The target is the bacterial transcription antitermination protein NusG: MEKSWYVVHTYSGYENKVKTNLEKRVETMGMTDKIFRILVPMEEETEVKNGQKKTAMKKVFPGYVLAEMVMTDDSWYVVRNTPGVTGFVGSTAPIKTDSAAS

The starting binder is a nanobody, numbered sequentially along its chain: QVQLVESGGGLVQAGGSLRLSCAASGRTFSLIAMGWFRQAPGKEREFVAVVVLSNGDTDYAHSVKGRFTISRDNAKNTVYLQMNSLKPEDTAVYYCAVVDPYYTGEGKLYWGQGTQVTVSS

Predicted complex (target, then binder):
């Protein structure tokens, strides 16, 4: 499978925790050649307070995290079993491999 | 550095259909996902639909599932929102958005100007 972007569902409010935990699991489980970038979708918001610009990043997609990865049974398993992940968007899961892993 | 142009909005009777388009231009080669949000007067902007550009996977807000369909043409960096069975509560400004990792290592969103959709009863 080629490297591609996937959308991962999480519990709302867990996006940063999933990102941090998955980045750690990528290293500890030897997935650095399969899982590359994990991004939380955000919007830059600029406020002016007391005549000064102040920039903050705000989440605009609660419950979504983006992953750049090569989809294999192992990489799928690492992402899917990261605490806070509820699944992948669409039909990206490997066919019947989770039944074989039980 | 990404420009988004929405089109296809207008006035339509309840039960009717509209098709929105959003064309992305500029630095588009790294875009991850494109989607639609909407904002009714006095309300916060809310998610409507998203498509992952690499594989075509989609997701929808509960309120529009079964009525709206997002699709894409990656060769033209364009997404479409087919809106069927429209209701007065679908009245809003519809915004196209894209997610681009190029800029900061986070998924940054870029927004279009919006296109008005008005559904009369």
């Amino acid at each position: 499978m080629e490297k591609s972007w996937y959308v991962v569902h999480t519990y709302s409010g867990y996006e940063n925790k999933v990102k941090t935990n998955l980045e750690k699991r990528v290293e500890t489980m030897g997935m650095t050649d399969k899982i590359f970038r994990i991004l939380v979708p955000m919007e830059e918001e600029t406020e002016v307070k007391n005549g000064q610009k102040k920039t903050a990043m705000k989440k605009v997609f609660p419950g979504y995290v983006l992953a750049e990865m090569v989809m294999t049974d192992d990489s799928w398993y690492v992402v899917r079993n990261t605490p806070g992940v509820t699944g992948f968007v669409g039909s990206t899961a490997p066919i019947k491999t989770d039944s074989a892993a039980s | 550095q990404v420009q988004l142009v929405e089109s296809g909005g207008g006035l339509v009777q309840a039960g009717g259909s509209l098709r929105l388009s959003c064309a992305a231009s500029g630095r588009t080669f790294s875009l991850i996902a494109m989607g639609w949000f909407r904002q009714a007067p006095g309300k916060e902007r809310e998610f409507v639909a998203v498509v992952v550009l690499s594989n075509g996977d989609t997701d929808y807000a509960h309120s529009v599932k079964g009525r709206f369909t997002i699709s894409r043409d990656n060769a033209k960096n364009t997404v479409y929102l087919q809106m069927n069975s429209l209701k007065p509560e679908d009245t809003a400004v519809y915004y196209c958005a894209v997610v681009d990792p190029y800029y900061t290592g986070e998924g940054k969103l870029y927004w279009g100007q919006g296109t008005q959709v008005t559904v009369s009863s």

Every structure and change in binding described here is a computational prediction, not an experimental observation.

Can a mutant with two replacements in the binder's CDR3 loop, Gly105 to Asn and Gly107 to Tyr, out-bind the starting design?

Prediction: No, it ties. Gly107 makes a backbone hydrogen bond with target Met42. Tyr107 bonds to the backbone of target Val40 and Met42 and rests against Leu39 and Pro41, while Asn105 stays peripheral. Losses elsewhere, including binder Lys108's salt bridge to target Glu44, may offset these gains. The starting design remains the current lead.

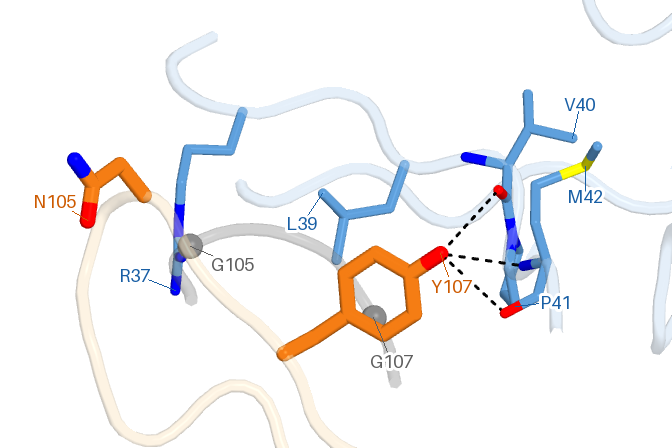
Gly105 to Asn and Gly107 to Tyr near target Leu39 and Met42, with the old binder overlaid on the new pose, old side chains gray, new ones orange and target residues blue. Each close-up shows one of several predicted models, with close polar atoms joined by dashes; the discussion ignores those that don't recur across predictions.

What does Glu106 to Tyr, also in CDR3, do to binding?

Prediction: Binding becomes stronger. The glutamate only grazes the target, whereas tyrosine lies against target Met42 and Met57. Methionines pair well with aromatic rings, which probably explains the gain. This mutant becomes the current lead.

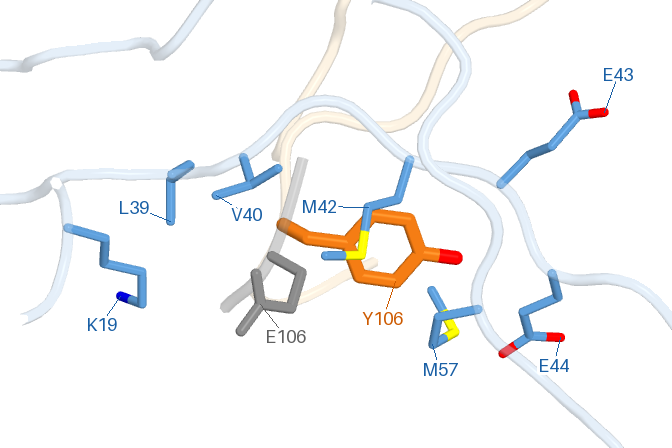
Glu106 to Tyr beside target Met42, Glu44 and Met57.

Suppose CDR2 receives Val50 to Phe and Asp57 to Ile. What happens to binding?

Prediction: Binding increases greatly. Phe50 keeps valine's contact with target Phe61 and also reaches Val7. Position 57 trades target Gly90 for Tyr6 and Val89. Both replacements plausibly cover more hydrophobic surface, though neither can be credited separately. Both are carried forward.

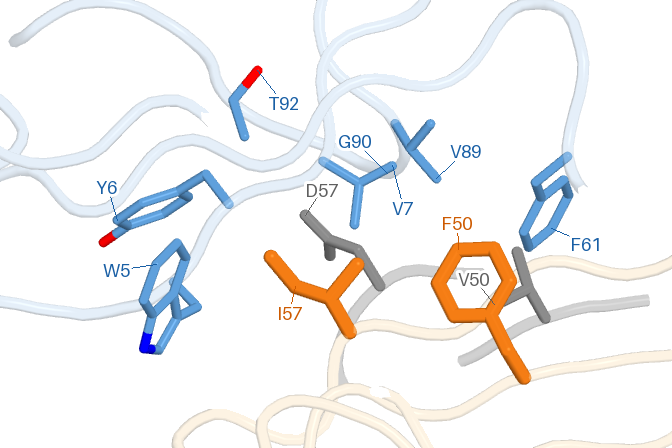
Val50 to Phe and Asp57 to Ile among target Tyr6, Val7, Phe61 and Val89.

Can the Gly107 to Lys mutant out-bind the current lead?

Prediction: No, it falls far short. Glycine's backbone hydrogen bonds with target Val40 and Met42 disappear, and binder Tyr106 and Lys108 lose their polar links to target Glu44. Lysine seems to disturb the loop's fit without supplying the substitute contacts that tyrosine makes here. Gly107 stays.

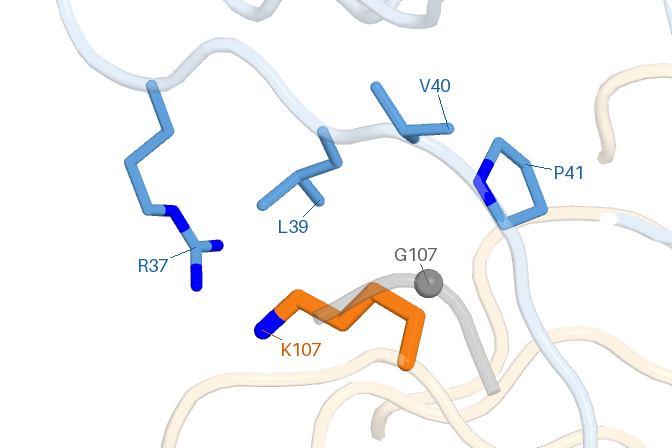
Gly107 to Lys near target Leu39, Val40 and Pro41.

What follows from combining Asp59 to Tyr in CDR2 with Gly105 to His in CDR3?

Prediction: Binding becomes much weaker. Position 59 exchanges its hydrogen bond to target Tyr64 for one to the Val7 backbone. Its ring contacts target Val7 and Val89, which binder Phe50 and Ile57 respectively lose, so it may displace useful neighbors. His105, like glycine, only brushes target Leu39, but could share the blame. Neither is kept.

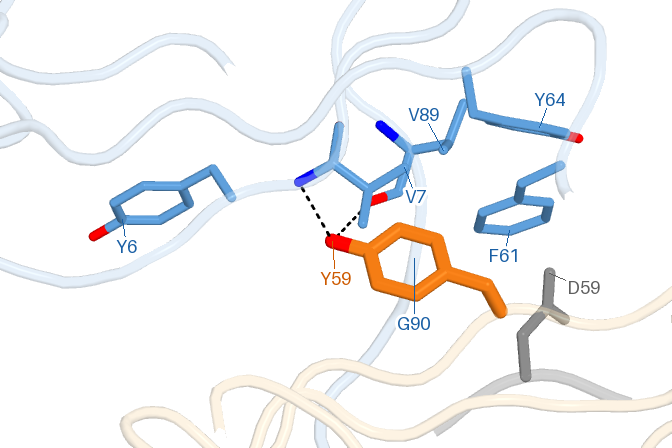
Asp59 to Tyr beside target Val7, Tyr64 and Val89.

If CDR3 takes Leu109 to Ile, what happens to binding?

Prediction: Binding stays about the same. Both isomers sit against target Pro41 and Val60 and share a backbone hydrogen bond with Met42, so they appear to do the same job. The current lead is unchanged.

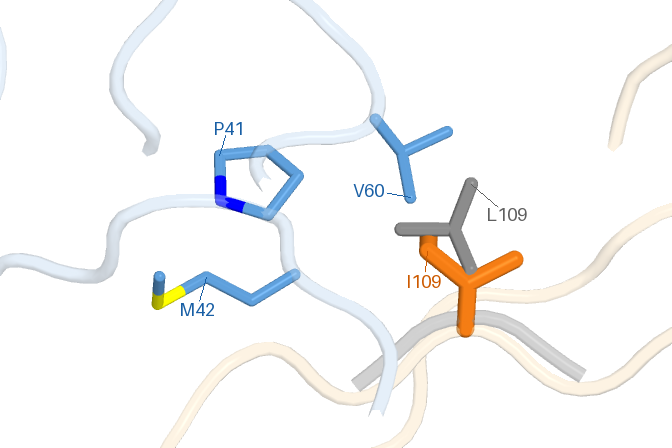
Leu109 to Ile beside target Pro41, Met42 and Val60.

Can Leu109 to Val out-bind the current lead?

Prediction: Yes, it can. Valine keeps the same three target partners, although binder Gly107 loses its bond to target Val40 and binder Lys108 its salt bridge. The contacts do not explain the gain; perhaps a compact, branched side chain fits this backbone pairing more comfortably. Val109 joins the current lead.

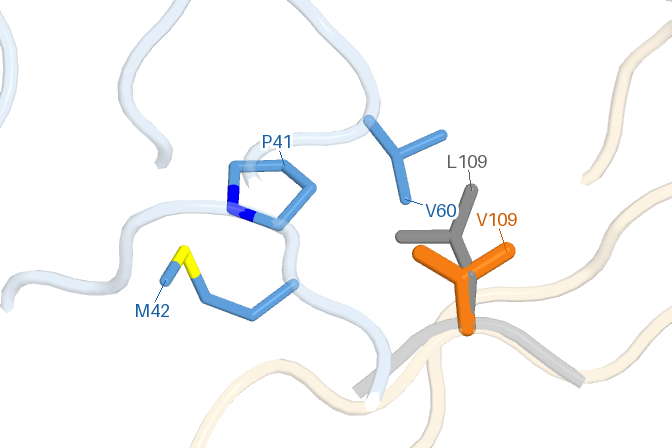
Leu109 to Val beside target Pro41, Met42 and Val60.

What consequence do Gly105 to Leu and Val109 to Ala have together?

Prediction: Binding becomes weaker. Alanine retains the bond with target Met42 and the contact with Val60 but no longer reaches Pro41, while Leu105 only skims the target. Alanine may be too small, though the pair leaves the cause open. Both are dropped.

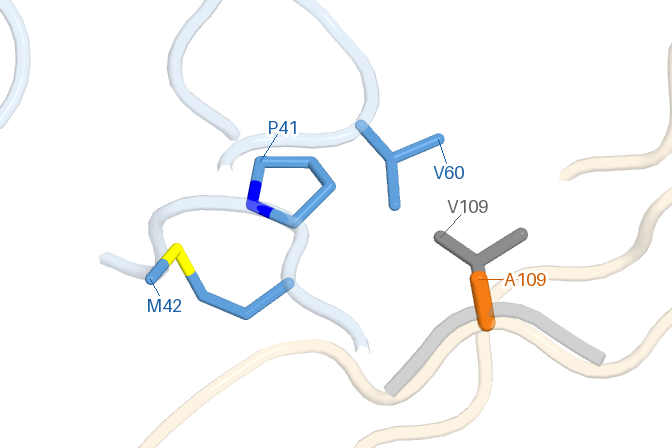
Val109 to Ala near target Pro41, Met42 and Val60.

Suppose Val109 to Ala comes with Lys108 to Tyr instead. What happens?

Prediction: Binding decreases sharply. Lys108 hardly meets target Met42, whereas Tyr108 leans on Leu39, which loses its contact with binder Pro101. Alanine again misses target Pro41, and CDR2 loses packing against target Trp5 and Tyr6, suggesting a wider shift in fit. The current lead stands.

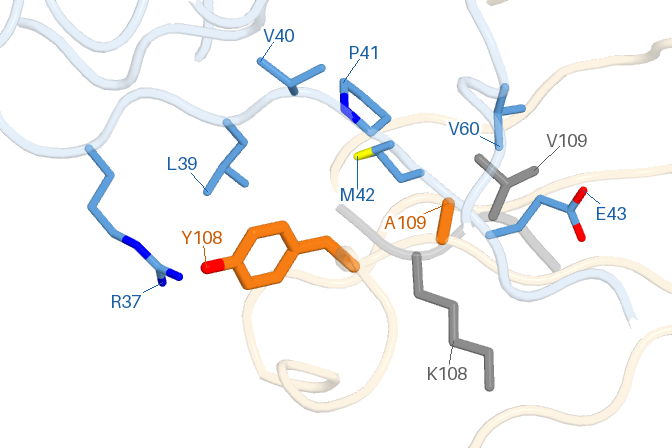
Lys108 to Tyr and Val109 to Ala near target Leu39, Pro41 and Val60.

Can the Gly107 to Glu mutant beat the current lead?

Prediction: No, it falls well short. Glutamate touches target Leu39 but gives up the backbone bond with Met42, and binder Tyr106 loses its hold on target Met42 and Glu44. Since both charges fare very poorly here, disrupted backbone pairing is a likelier cause than the sign of the charge. Glycine is retained.

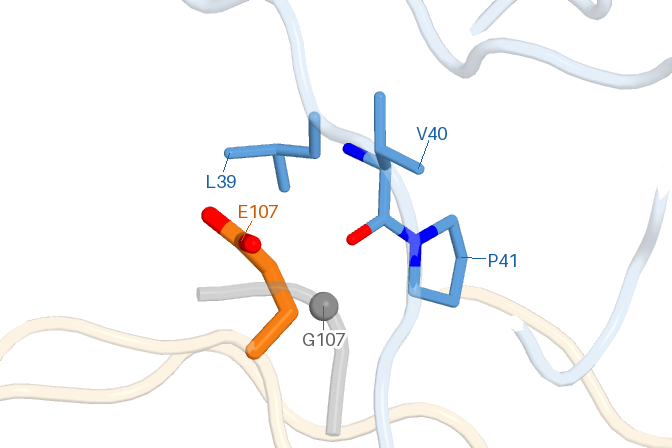
Gly107 to Glu near target Leu39, Val40 and Pro41.

How does Phe50 to Trp in CDR2 affect binding?

Prediction: Binding becomes weaker. The larger ring keeps target Phe61 and Tyr64 but exchanges Val7 for Leu66, which binder Ile32 then stops touching. The extra bulk seems to intrude on a neighbor's space, and Phe50 stays.

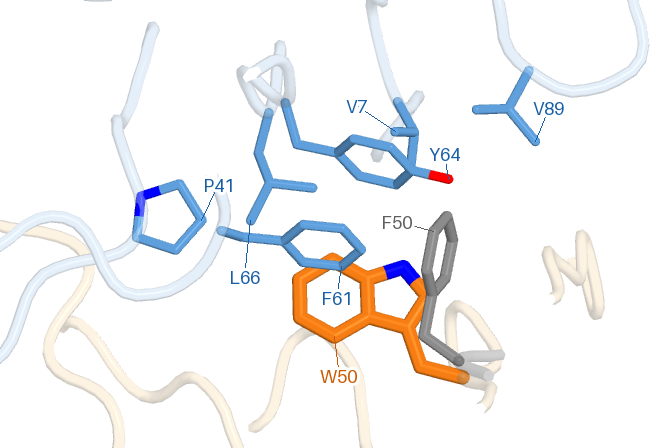
Phe50 to Trp among target Val7, Phe61, Tyr64 and Leu66.

If Lys108 to Tyr and Val109 to Leu arrive together, what happens to binding?

Prediction: Binding decreases greatly. Tyr108 reaches target Met57, leucine contacts target Phe61 in place of Pro41, and binder Tyr106 loses its hydrogen bond to target Glu44. Undoing the favorable valine probably accounts for part of the drop. Neither replacement is kept.

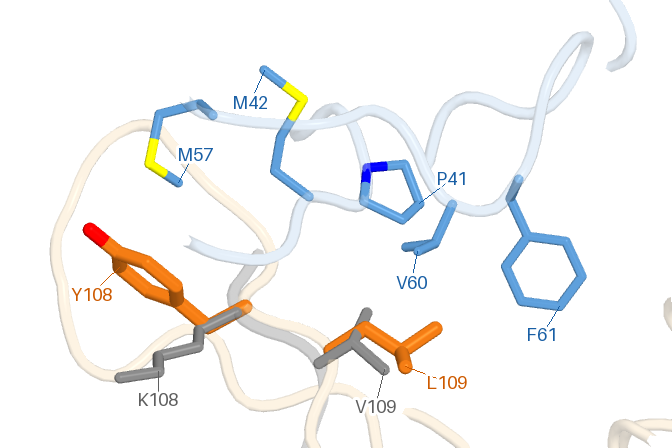
Lys108 to Tyr and Val109 to Leu near target Pro41, Met57 and Phe61.

Can Gly105 to Ala with Val109 to Leu out-bind the current lead?

Prediction: No, it falls short. Ala105 scarcely reaches target Lys19 and Leu39, and leucine keeps all of valine's partners. The contacts offer no explanation, but the result agrees with the earlier preference for valine. The current lead holds.

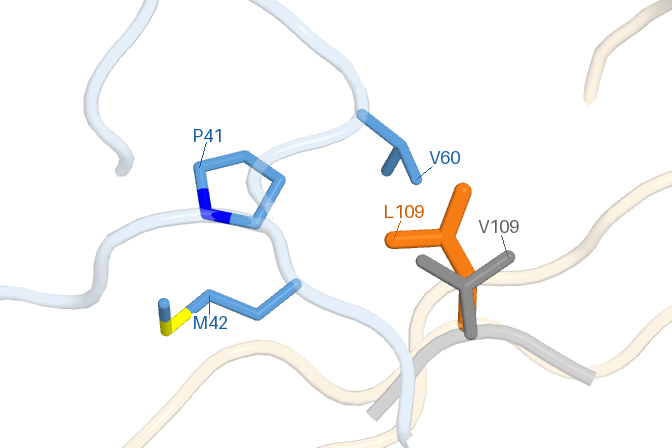
Val109 to Leu beside target Pro41, Met42 and Val60.

What does Lys108 to Tyr do on its own?

Prediction: Binding is essentially unchanged. Unlike lysine, tyrosine lies against target Met57 and hydrogen-bonds to Glu44, but binder Tyr106 loses its own bond to that glutamate, so the exchange may be even. The earlier losses with Tyr108 therefore seem to depend on changing position 109 too. Lys108 remains.

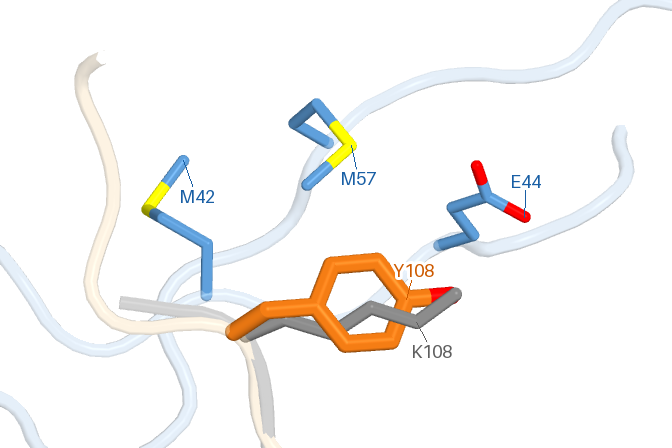
Lys108 to Tyr beside target Met42, Glu44 and Met57.

Suppose CDR1 receives Phe29 to Ser. What happens to binding?

Prediction: Binding stays put. Neither side chain makes a lasting contact with the target, which probably explains why so large a chemical change matters so little. It is not carried forward.

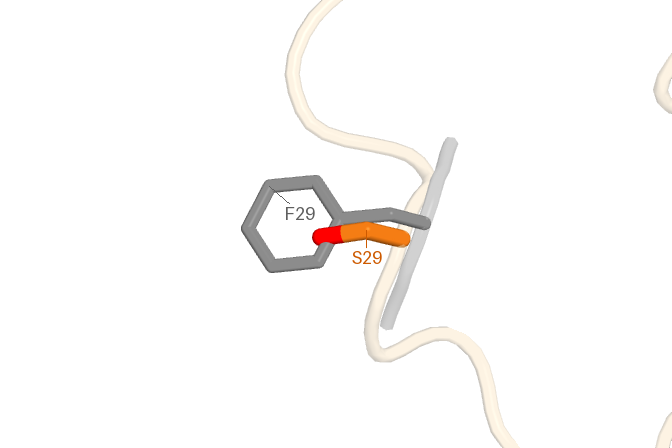
Phe29 to Ser, with no target residue near enough to draw.

Can a mutant with Asn55 to Pro in CDR2 and Pro101 to Lys in CDR3 out-bind the current lead?

Prediction: No, it falls short. Asn55 hydrogen-bonds to target Ser4 and the Trp5 backbone; proline, which has no donor, makes neither bond, and binder Ser54 also lets go of target Ser4. Position 101 moves from target Leu39 to Trp5 and Arg37. The lost CDR2 bonds are a plausible cause, but neither replacement is isolated, and neither is kept.

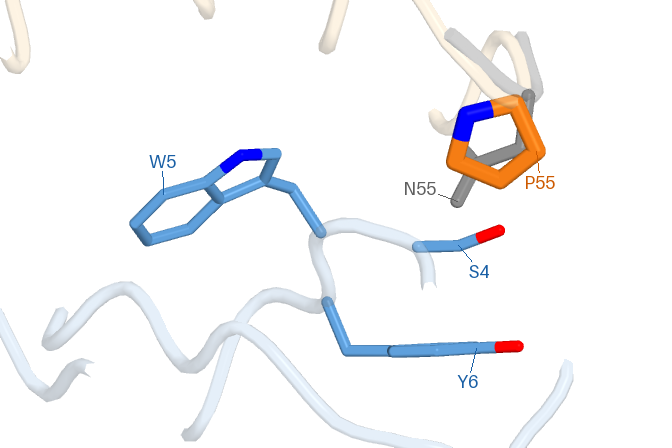
Asn55 to Pro near target Ser4, Trp5 and Tyr6.

What consequence does Phe50 to Tyr have?

Prediction: Binding becomes weaker. The ring still meets target Val7 and Phe61 but leaves Tyr64, which also loses its hydrogen bond with binder Asp59. As with tryptophan, the site seems to accommodate additions to the phenyl ring poorly. Phe50 is retained.

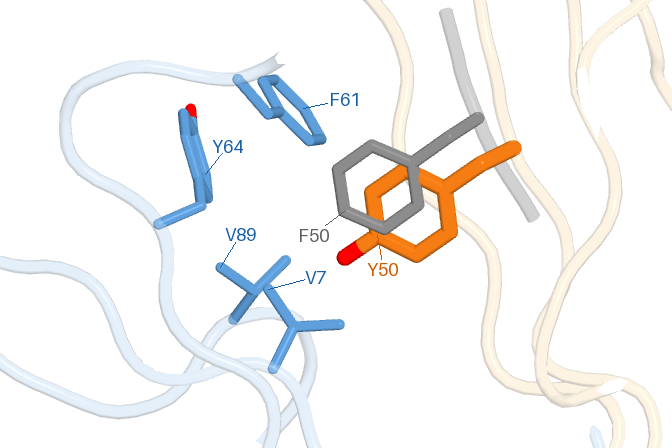
Phe50 to Tyr among target Val7, Phe61 and Tyr64.

If CDR2 takes Val52 to Ile, what happens to binding?

Prediction: Binding holds roughly steady. Isoleucine keeps valine's contact with target Trp5 and adds Val7. Binder Phe50 already covers that residue, so there may be little left to gain. The current lead is unchanged.

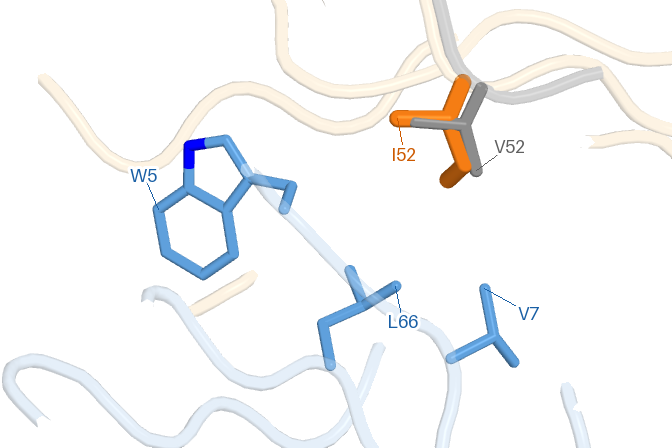
Val52 to Ile near target Trp5, Val7 and Leu66.

The best design overall carries Val50 to Phe, Asp57 to Ile, Glu106 to Tyr and Leu109 to Val. It is predicted to bind far better than the start, with a confidently modelled interface.

Its sequence is: QVQLVESGGGLVQAGGSLRLSCAASGRTFSLIAMGWFRQAPGKEREFVAFVVLSNGITDYAHSVKGRFTISRDNAKNTVYLQMNSLKPEDTAVYYCAVVDPYYTGYGKVYWGQGTQVTVSS

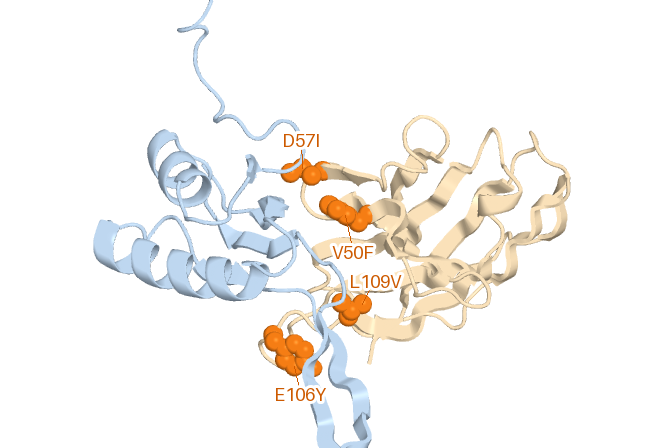
The final complex, with the target pale blue, the binder pale orange and side chains that differ from the start as orange spheres.

So what does NusG want from a binder? In CDR2, the predictions favor hydrophobic side chains of matching size: Phe50 against target Val7, Phe61 and Tyr64, together with Ile57 against target Tyr6 and Val89. Around them, small polar binder residues supply hydrogen bonds, Ser54 and Asn55 to target Ser4, and Asp59 to target Tyr64.

In CDR3, they favor an aromatic Tyr106 on target Met42 and Met57, a compact Val109 on target Pro41 and Val60, and backbone pairing from binder Gly107 and Val109 to target Met42.

They argue against lysine or glutamate at binder position 107, tryptophan or tyrosine at 50, and leucine or isoleucine in place of Val109. Ala109, Tyr59 and Pro55 are also suspect, though each appears only in double mutants. An added contact tends to bring little predicted benefit when it costs a neighbor its own.